Scientist: The target is UPF0215 protein NEQ431 from Nanoarchaeum equitans: MKKFARFIGIDDGYFVRNVHKKTKLIGAITKHTILDGVLSREITIDGDDVSEKIIDMIKNSNHYYQIRGIILYGITFAGFNIADVELIYKNLGLPIIIVMERPPKDIFYKAIEKYKPNGIELIKKAGPIYKTKTPFGYTYYQVYGIDKDTASNIINNLAIVSKIPEPARVAHMIARGVTKGDSSKPRAGGDSNPGPAG

The starting antibody Fv, numbered sequentially along each chain (H: heavy, L: light), is: VH: QVQLQESGPGLVKPSETLSLTCTVSGGSISDYYVHWVRQAPGKGLEWLGVIYYSGSTDYNTPFTSRLTISVDTSKNQFSLKLSSVTAADTAVYYCARDETTKEYGSGYTWEGYFDYWGQGTLVTVSS VL: EIVLTQSPDFQSVTPKEKVTITCRASQSIGSYIHWYQQKPDQSPKLLIKYASESFSGIPSRFSGSGSGTDFTLTINSLEAEDAATYYCQQSDYWPYTFGQGTKLEIK

Folding the sequences together gives this model.
């Protein structure tokens, strides 16, 4: 991998189901690990438009011909808006790496079968889940249009503060920041827990 | 800070419907799922079920015919109804938070642990 | 359904001693096990998440280990306030299930 290759990390923003109809889709473009650009679109909560929005966002950007790969933070966006990696690859000619902190639980697949059954085929297109060791623990990933060992090297080159590569990590922070007003995840039992047991 | 509070009648007659409300404050319900867990006096913890953002549910097998969990997003409230109760349904009923995570991209992926619990409410089924 | 079997059911312990509680799953659940402490008339309190990750604000004397089917909660120097019932809980499969509990009392 070239030292200064550009990657785009993609994540969606905060939403409240049954309140919001749309949320933000954020693309964070890095030159290696340095933020070089931010792209945005809106996507439909539980919709079918994320693949088209990813394609449009990248293809119409000033960075398109410099981007060497797409790093998706998970395969689902805005609830059950599921990326079609085959469609995205066909339209952009860019390899795709899907990253996650943990492998999906059995209950995730049951939920897809129940709420978005046509999404099972889209998940299957993303292929098997691999893992790679980083200084921050194991990162789990899937690939499309790139071999797993090359993707592992890309992940390790871009994972500098967490096991999630910088493009995806920064996209997540921006997406939450612009939709919720604070990029931080709410603390689960943090420094104080007001629960009855104390 | 997120707080959960159960409320509802403490006494229910056999064959009637137990009805409880869990009110959530200090956070958005799209950031987590609320589960219901109960504990019979002197016994262990028993998971009852969960409600998804869509309003669909998963229930523990023994309760599938009697249990209804629902959500009112405008009030940040979750409700539990358990029909046809018997003395065996006497328990402390808890609502508990299971935080969502982005490990697979959507808010549908769970952390899987309960970091906040309500104080619990005892429901006694007695004739 | 995943059955979690804790051992022992009950233990009377002396302060400052090391206490070990085990939880065995009926099939592999990776590291998707969590540990709770429950004192009388209180809600459960999360101690350990994902087998070995200490929850925020939990005393360092509490630790967890294991993966797959065999998991352990350790209290390295028991304090009197640790008298409680301890539960493991799995989150890999529906329904979520709890162990039957382990009650610790002070001698």
């Amino acid at each position: 991998m070239k030292k200064f290759a550009r990657f785009i990390g993609i994540d969606d923003g905060y939403f409240v189901r049954n309140v919001h109809k749309k949320t933000k889709l954020i693309g964070a473009i890095t030159k290696h690990t340095i933020l070089d650009g931010v792209l945005s679109r809106e996507i439909t909560i539980d919709g079918d438009d994320v693949s088209e929005k990813i394609i449009d966002m990248i293809k119409n950007s000033n960075h398109y011909y410099q981007i060497r790969g797409i790093i998706l933070y998970g395969i689902t966006f805005a609830g059950f808006n599921i990326a079609d990696v085959e469609l995205i690859y066909k339209n952009l000619g860019l390899p795709i790496i899907i990253v996650m902190e943990r492998p999906p639980k059995d209950i995730f697949y049951k939920a897809i079968e129940k709420y978005k059954p046509n999404g099972i085929e889209l998940i299957k297109k993303a292929g098997p889940i691999y893992k790679t060791k980083t200084p921050f623990g194991y990162t789990y990933y899937q690939v499309y249009g790139i071999d797993k060992d090359t993707a592992s090297n890309i992940i390790n080159n871009l994972a500098i503060v967490s096991k999630i590569p910088e493009p995806a990590r920064v996209a997540h922070m921006i997406a939450r920041g612009v939709t919720k007003g604070d990029s931080s995840k709410p603390r689960a039992g943090g420094d104080s827990n007001p629960g009855p047991a104390g | 800070q997120v707080q959960l509070q159960e409320s509802g009648p403490g006494l229910v007659k056999p064959s009637e419907t137990l009805s409880l409300t869990c009110t959530v404050s200090g956070g958005s319900i799209s950031d987590y799922y609320v589960h219901w867990v109960r504990q019979a006096p002197g016994k262990g913890l028993e998971w009852l079920g969960v409600i998804y953002y869509s309003g669909s549910t998963d229930y523990n097998t023994p309760f599938t015919s009697r249990l209804t969990i629902s959500v009112d997003t405008s009030k940040n409230q979750f409700s539990l109804k358990l029909s046809s109760v018997t003395a065996a349904d006497t328990a402390v009923y808890y609502c508990a938070r299971d935080e969502t995570t982005k490990e697979y991209g959507s808010g549908y992926t769970w952390e899987g642990y309960f970091d906040y619990w309500g104080q619990g409410t005892l429901v006694t089924v007695s004739s | 359904e995943i059955v979690l079997t804790q051992s022992p059911d009950f233990q009377s312990v002396t302060p400052k001693e090391k206490v070990t509680i085990t939880c065995r799953a009926s099939q592999s659940i990776g590291s998707y096990i969590h540990w709770y402490q429950q004192k009388p008339d209180q809600s459960p309190k999360l101690l350990i998440k994902y087998a070995s990750e200490s929850f925020s604000g939990i005393p360092s004397r509490f630790s967890g280990s294991g993966s797959g089917t065999d998991f352990t909660l350790t209290i390295n120097s028991l304090e009197a306030e640790d008298a409680a019932t301890y539960y493991c809980q799995q989150s890999d499969y529906w329904p979520y299930t709890f162990g039957q509990g382990t009650k610790l009392e002070i001698k």

All structures and binding changes here are computed, and none is confirmed by measurement.

Could L:S31D+L:Y93S give the binder a tighter hold?

Colleague: Yes, a far tighter predicted hold. The starting antibody has no reliable placement; now L:Asp31 forms a salt bridge with target Arg102, and L:Ser93 hydrogen-bonds to target Asp106. Both enter the parent sequence.

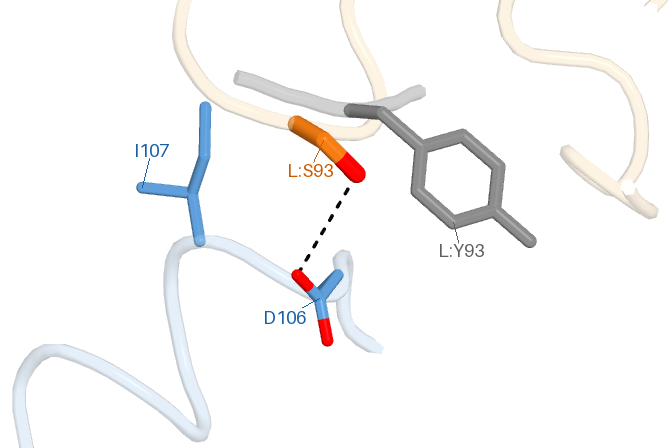
L:Y93S near target Asp106 and Ile107, with the old side chain gray, the new orange and target residues blue. In every panel, a dashed line is a polar contact in that particular model; the discussion ignores those that don't recur across predictions.

Scientist: Any binding benefit from reverting with L:D31S?

Colleague: None, it's a predicted liability. The bridge to target Arg102 disappears, suggesting that the negative charge helps in this background. L:Asp31 stays.

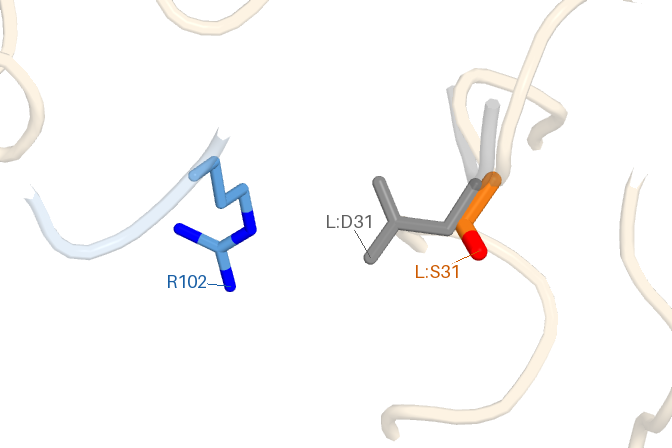
L:D31S beside target Arg102.

Scientist: Does H:D31F+H:Y104N tend to improve or spoil binding?

Colleague: It's predicted to spoil it badly, leaving no dependable pose. In the parent sequence, which stands, H:Asp31 pairs with target Lys180, while H:Tyr104 nestles against target Ile75, Met100, Pro104 and Phe108. Either loss could be responsible.

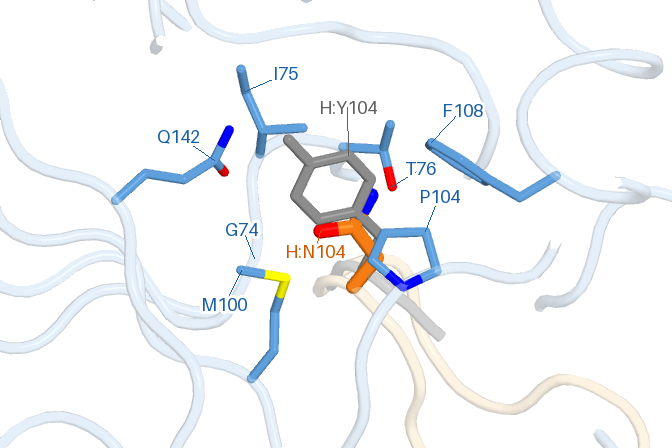
H:Y104N among target Ile75, Met100, Pro104 and Phe108.

Scientist: Could H:E99D+H:Y116F tighten the hold?

Colleague: No, the modelled hold stays similar, so neither is kept. As the binder shifts, H:Asp99 trades packing against target Lys185 for a salt bridge with target Arg187, while H:Phe116 loses the tyrosine's contacts with target Ala188 and Gly189. Gains and losses may cancel.

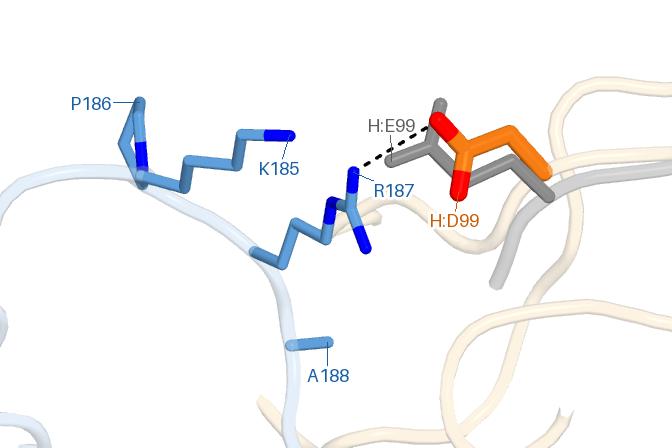
H:E99D near target Lys185 and Arg187.

Scientist: Any benefit from H:S56E+L:D31S?

Colleague: Yes, a slight predicted benefit, and both join the parent sequence. H:Ser106 gains a hydrogen bond to the backbone of target Gly79. Yet the bridge to target Arg102 goes and H:Glu56 finds no lasting partner, so the contacts don't readily explain this step.

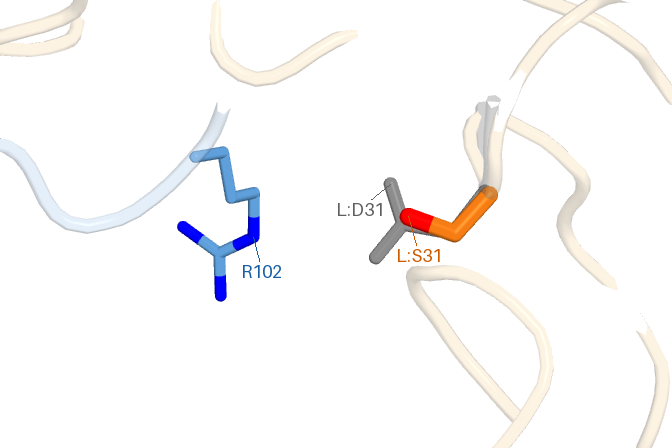
L:D31S next to target Arg102.

Scientist: Does H:S30N+H:Y104G improve or spoil binding?

Colleague: It's expected to spoil it, and is dropped. Glycine cannot fill the space the tyrosine ring occupied among target Ile75, Met100, Pro104 and Phe108, and the backbone bonds there vanish. H:Asn30 also loses serine's hydrogen bond to target Tyr14, so the blame may be shared.

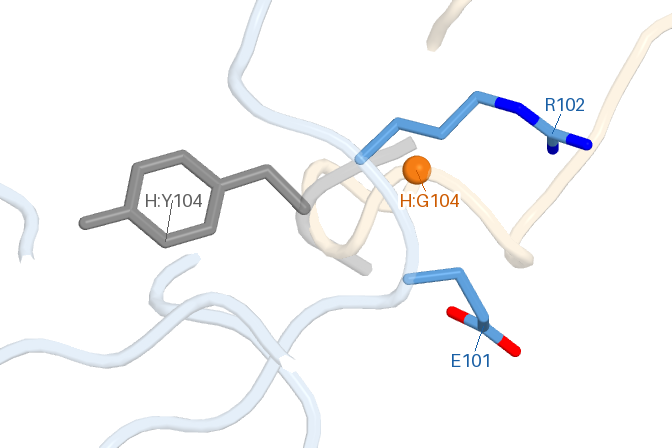
H:Y104G near target Glu101 and Arg102, with the old binder overlaid on the new pose.

Scientist: Could H:E56D+H:D58E+L:D92N strengthen the hold?

Colleague: No, the computed hold is similar, and the parent sequence stands. H:Asp56 hydrogen-bonds to target Asn18, while H:Glu58 stays unengaged. L:Asn92 preserves the bonds to target Asp106 and Ile107, probably because they mostly run between backbones.

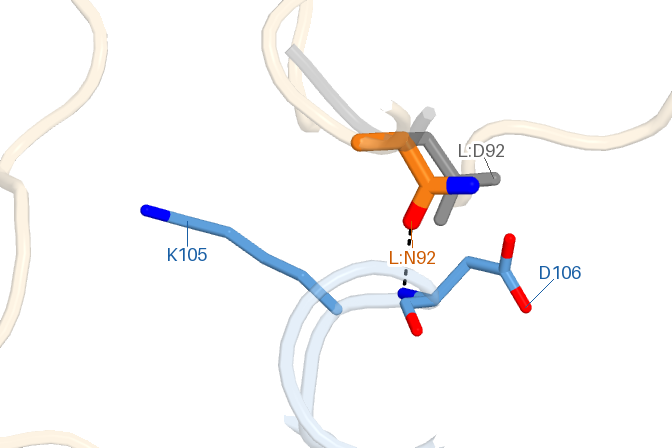
L:D92N beside target Lys105 and Asp106.

Scientist: Any benefit from H:Y108W+H:T109I?

Colleague: None, it's a slight predicted liability and isn't kept. The larger H:Trp108 also reaches target Ala111, and H:Ile109 rests against target Phe108. However, the binder moves and H:Lys102 loses its salt bridge to target Asp11, which may outweigh the added packing.

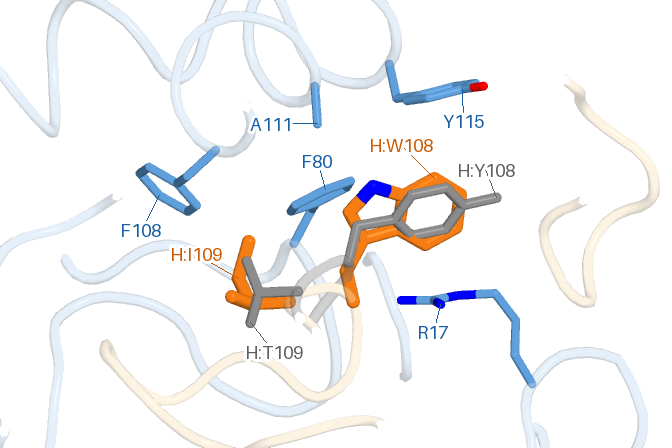
H:Y108W+H:T109I among target Arg17, Phe80, Phe108, Ala111 and Tyr115.

Scientist: Would H:Y108W+L:D92N improve or spoil binding?

Colleague: Neither, by prediction, so the parent sequence remains. H:Trp108 exchanges target Tyr115 for Gly79 and Ala111, and L:Asn92 keeps the backbone bonds. H:Asp31 leaves target Lys180 for the target's C-terminal tail.

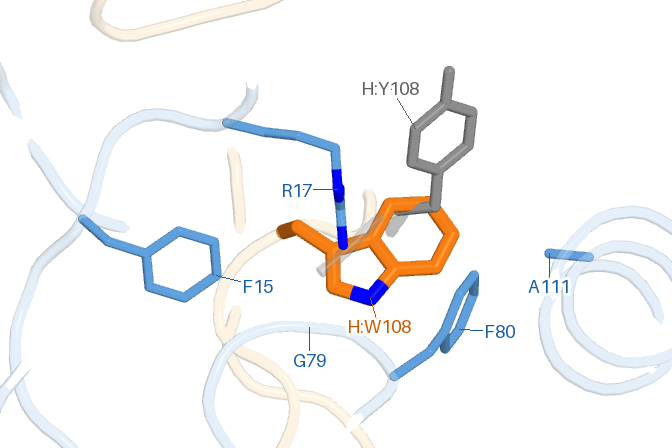
H:Y108W near target Arg17, Gly79, Phe80 and Ala111, with the old binder overlaid on the new pose.

Scientist: Could H:T100E+H:Y108W+L:D92N give a tighter hold?

Colleague: Yes, slightly tighter in the model, and all three carry forward. H:Trp108 covers target Arg17, Phe80, Ala111 and Tyr115 together. Only H:T100E separates this step from the previous one, so it seems to tip the balance. The glutamate merely grazes target Lys185, so its effect may be indirect.

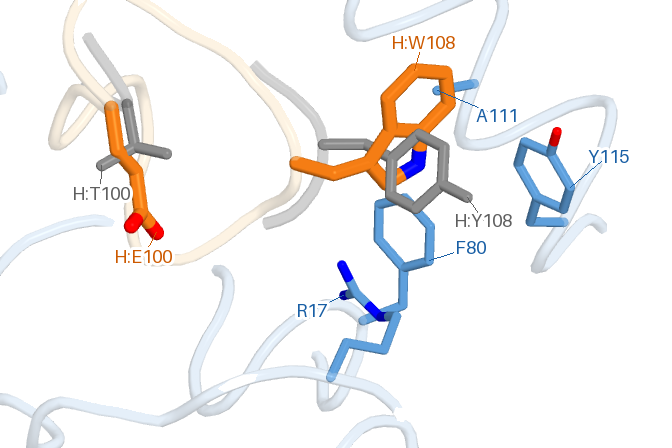
H:Y108W+H:T100E with target Arg17, Phe80, Ala111 and Tyr115.

Scientist: Any benefit from H:S106F+H:G107F+L:N92P?

Colleague: None, it's a large predicted liability, with no trustworthy placement, and is discarded. Two bulky rings replace small residues beside target Thr76 and Gly79, and proline lacks the backbone NH that L:Asn92 can offer near target Asp106 and Ile107. Crowding and lost hydrogen bonds are both plausible causes.

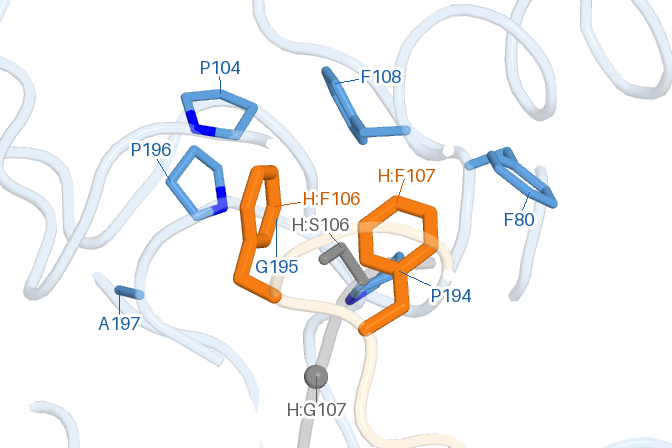
H:S106F+H:G107F near target Phe80, Pro104 and Phe108, with the old binder overlaid on the new pose.

Scientist: Does H:E103L+H:S106F+H:W108L tend to improve or spoil binding?

Colleague: It seems to do neither in the prediction, and isn't adopted. H:Leu103 gives up the salt bridge to target Lys105, and H:Leu108 covers less surface, but H:Phe106 settles against target Phe80 and Phe108 in a shifted pose. Phenylalanine can therefore fit here, at least alongside these substitutions.

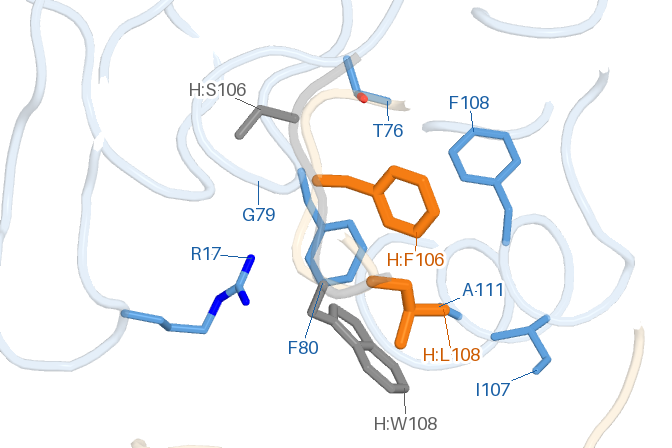
H:S106F+H:W108L among target Phe80, Ile107, Phe108 and Ala111.

Scientist: Could H:I29F+H:E56S+H:T109I+H:W110F tighten the hold?

Colleague: Yes, the predicted hold is slightly tighter, making this the parent sequence. Nonpolar H:Ile109 lies against target Phe80 and Phe108, and H:Ser56 meets target Tyr115. H:Phe110 retains a backbone bond to target Lys105, while H:Phe29 makes no persistent contact. No single substitution can take the credit.

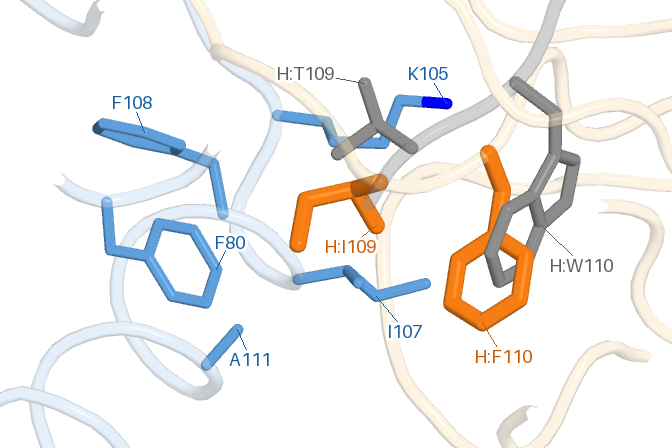
H:T109I+H:W110F near target Phe80, Lys105 and Phe108.

Scientist: Any benefit from H:F29I+H:V50Y+H:E103Q?

Colleague: None, it's a computed liability and is left out. Neither H:Ile29 nor H:Tyr50 engages the target, and H:Gln103 actually gains contacts with target Pro104, Lys105 and Phe108. The pose moves and H:Ser56 leaves target Tyr115, but the contacts offer no clear explanation.

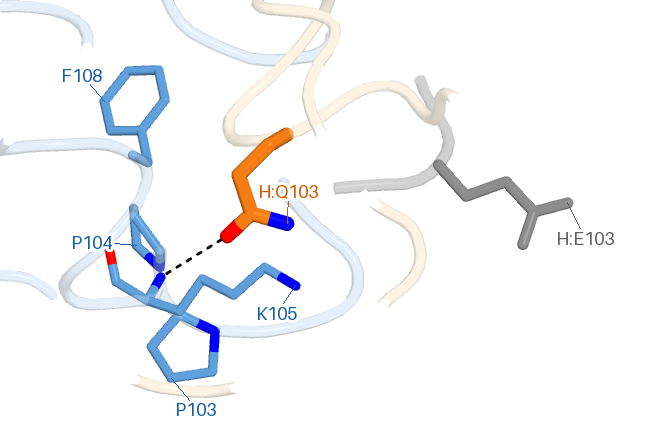
H:E103Q near target Pro104, Lys105 and Phe108, with the old binder overlaid on the new pose.

Scientist: Does the H:S56D substitution improve or spoil binding?

Colleague: Neither, as modelled, so serine stays. Aspartate only brushes target Tyr115, while a shift lets H:Asp31 pair with target Arg176, perhaps compensating.

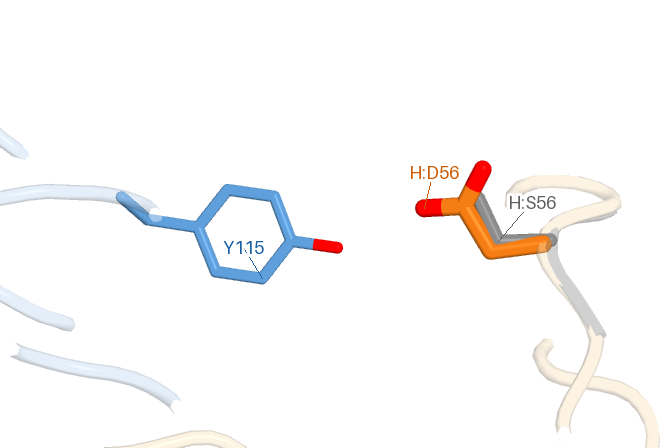
H:S56D beside target Tyr115.

Scientist: Which design comes out best overall?

Colleague: The one carrying H:I29F+H:T100E+H:Y108W+H:T109I+H:W110F+L:D92N+L:Y93S. It is predicted to bind far better than the start, with moderate confidence in its interface: VH: QVQLQESGPGLVKPSETLSLTCTVSGGSFSDYYVHWVRQAPGKGLEWLGVIYYSGSTDYNTPFTSRLTISVDTSKNQFSLKLSSVTAADTAVYYCARDEETKEYGSGWIFEGYFDYWGQGTLVTVSS VL: EIVLTQSPDFQSVTPKEKVTITCRASQSIGSYIHWYQQKPDQSPKLLIKYASESFSGIPSRFSGSGSGTDFTLTINSLEAEDAATYYCQQSNSWPYTFGQGTKLEIK

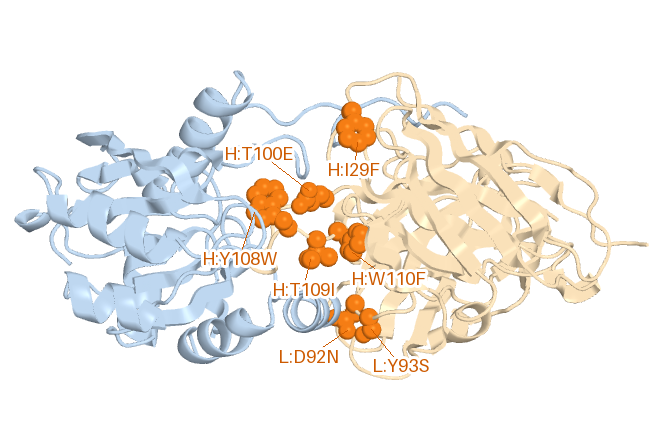
The final complex, with the target pale blue, the binder pale orange and side chains that differ from the start as orange spheres.

Scientist: What does this target want from a binder?

Colleague: The predictions favor a third heavy-chain loop with aromatic and nonpolar side chains: H:Trp108 against target Arg17 and Gly79, and H:Ile109 against target Phe80 and Phe108, though both enter only in combinations.

Complementary charges surround that patch. H:Lys102 pairs with target Asp11 and Asp12, H:Glu99 with target Lys185, H:Asp58 with target Lys114, and L:Glu53 with target Arg102. Backbone bonds tie L:Asn92 to target Asp106 and Ile107, and aspartate makes them too. Next door, small, polar L:Ser93 persists from the largest predicted gain.

The predictions argue against shrinking H:Tyr104, or combining bulky rings at H:106 and H:107 with proline at L:92, although each warning comes from grouped substitutions. They favor judging the whole interface, since extra local packing can come with a lost salt bridge elsewhere.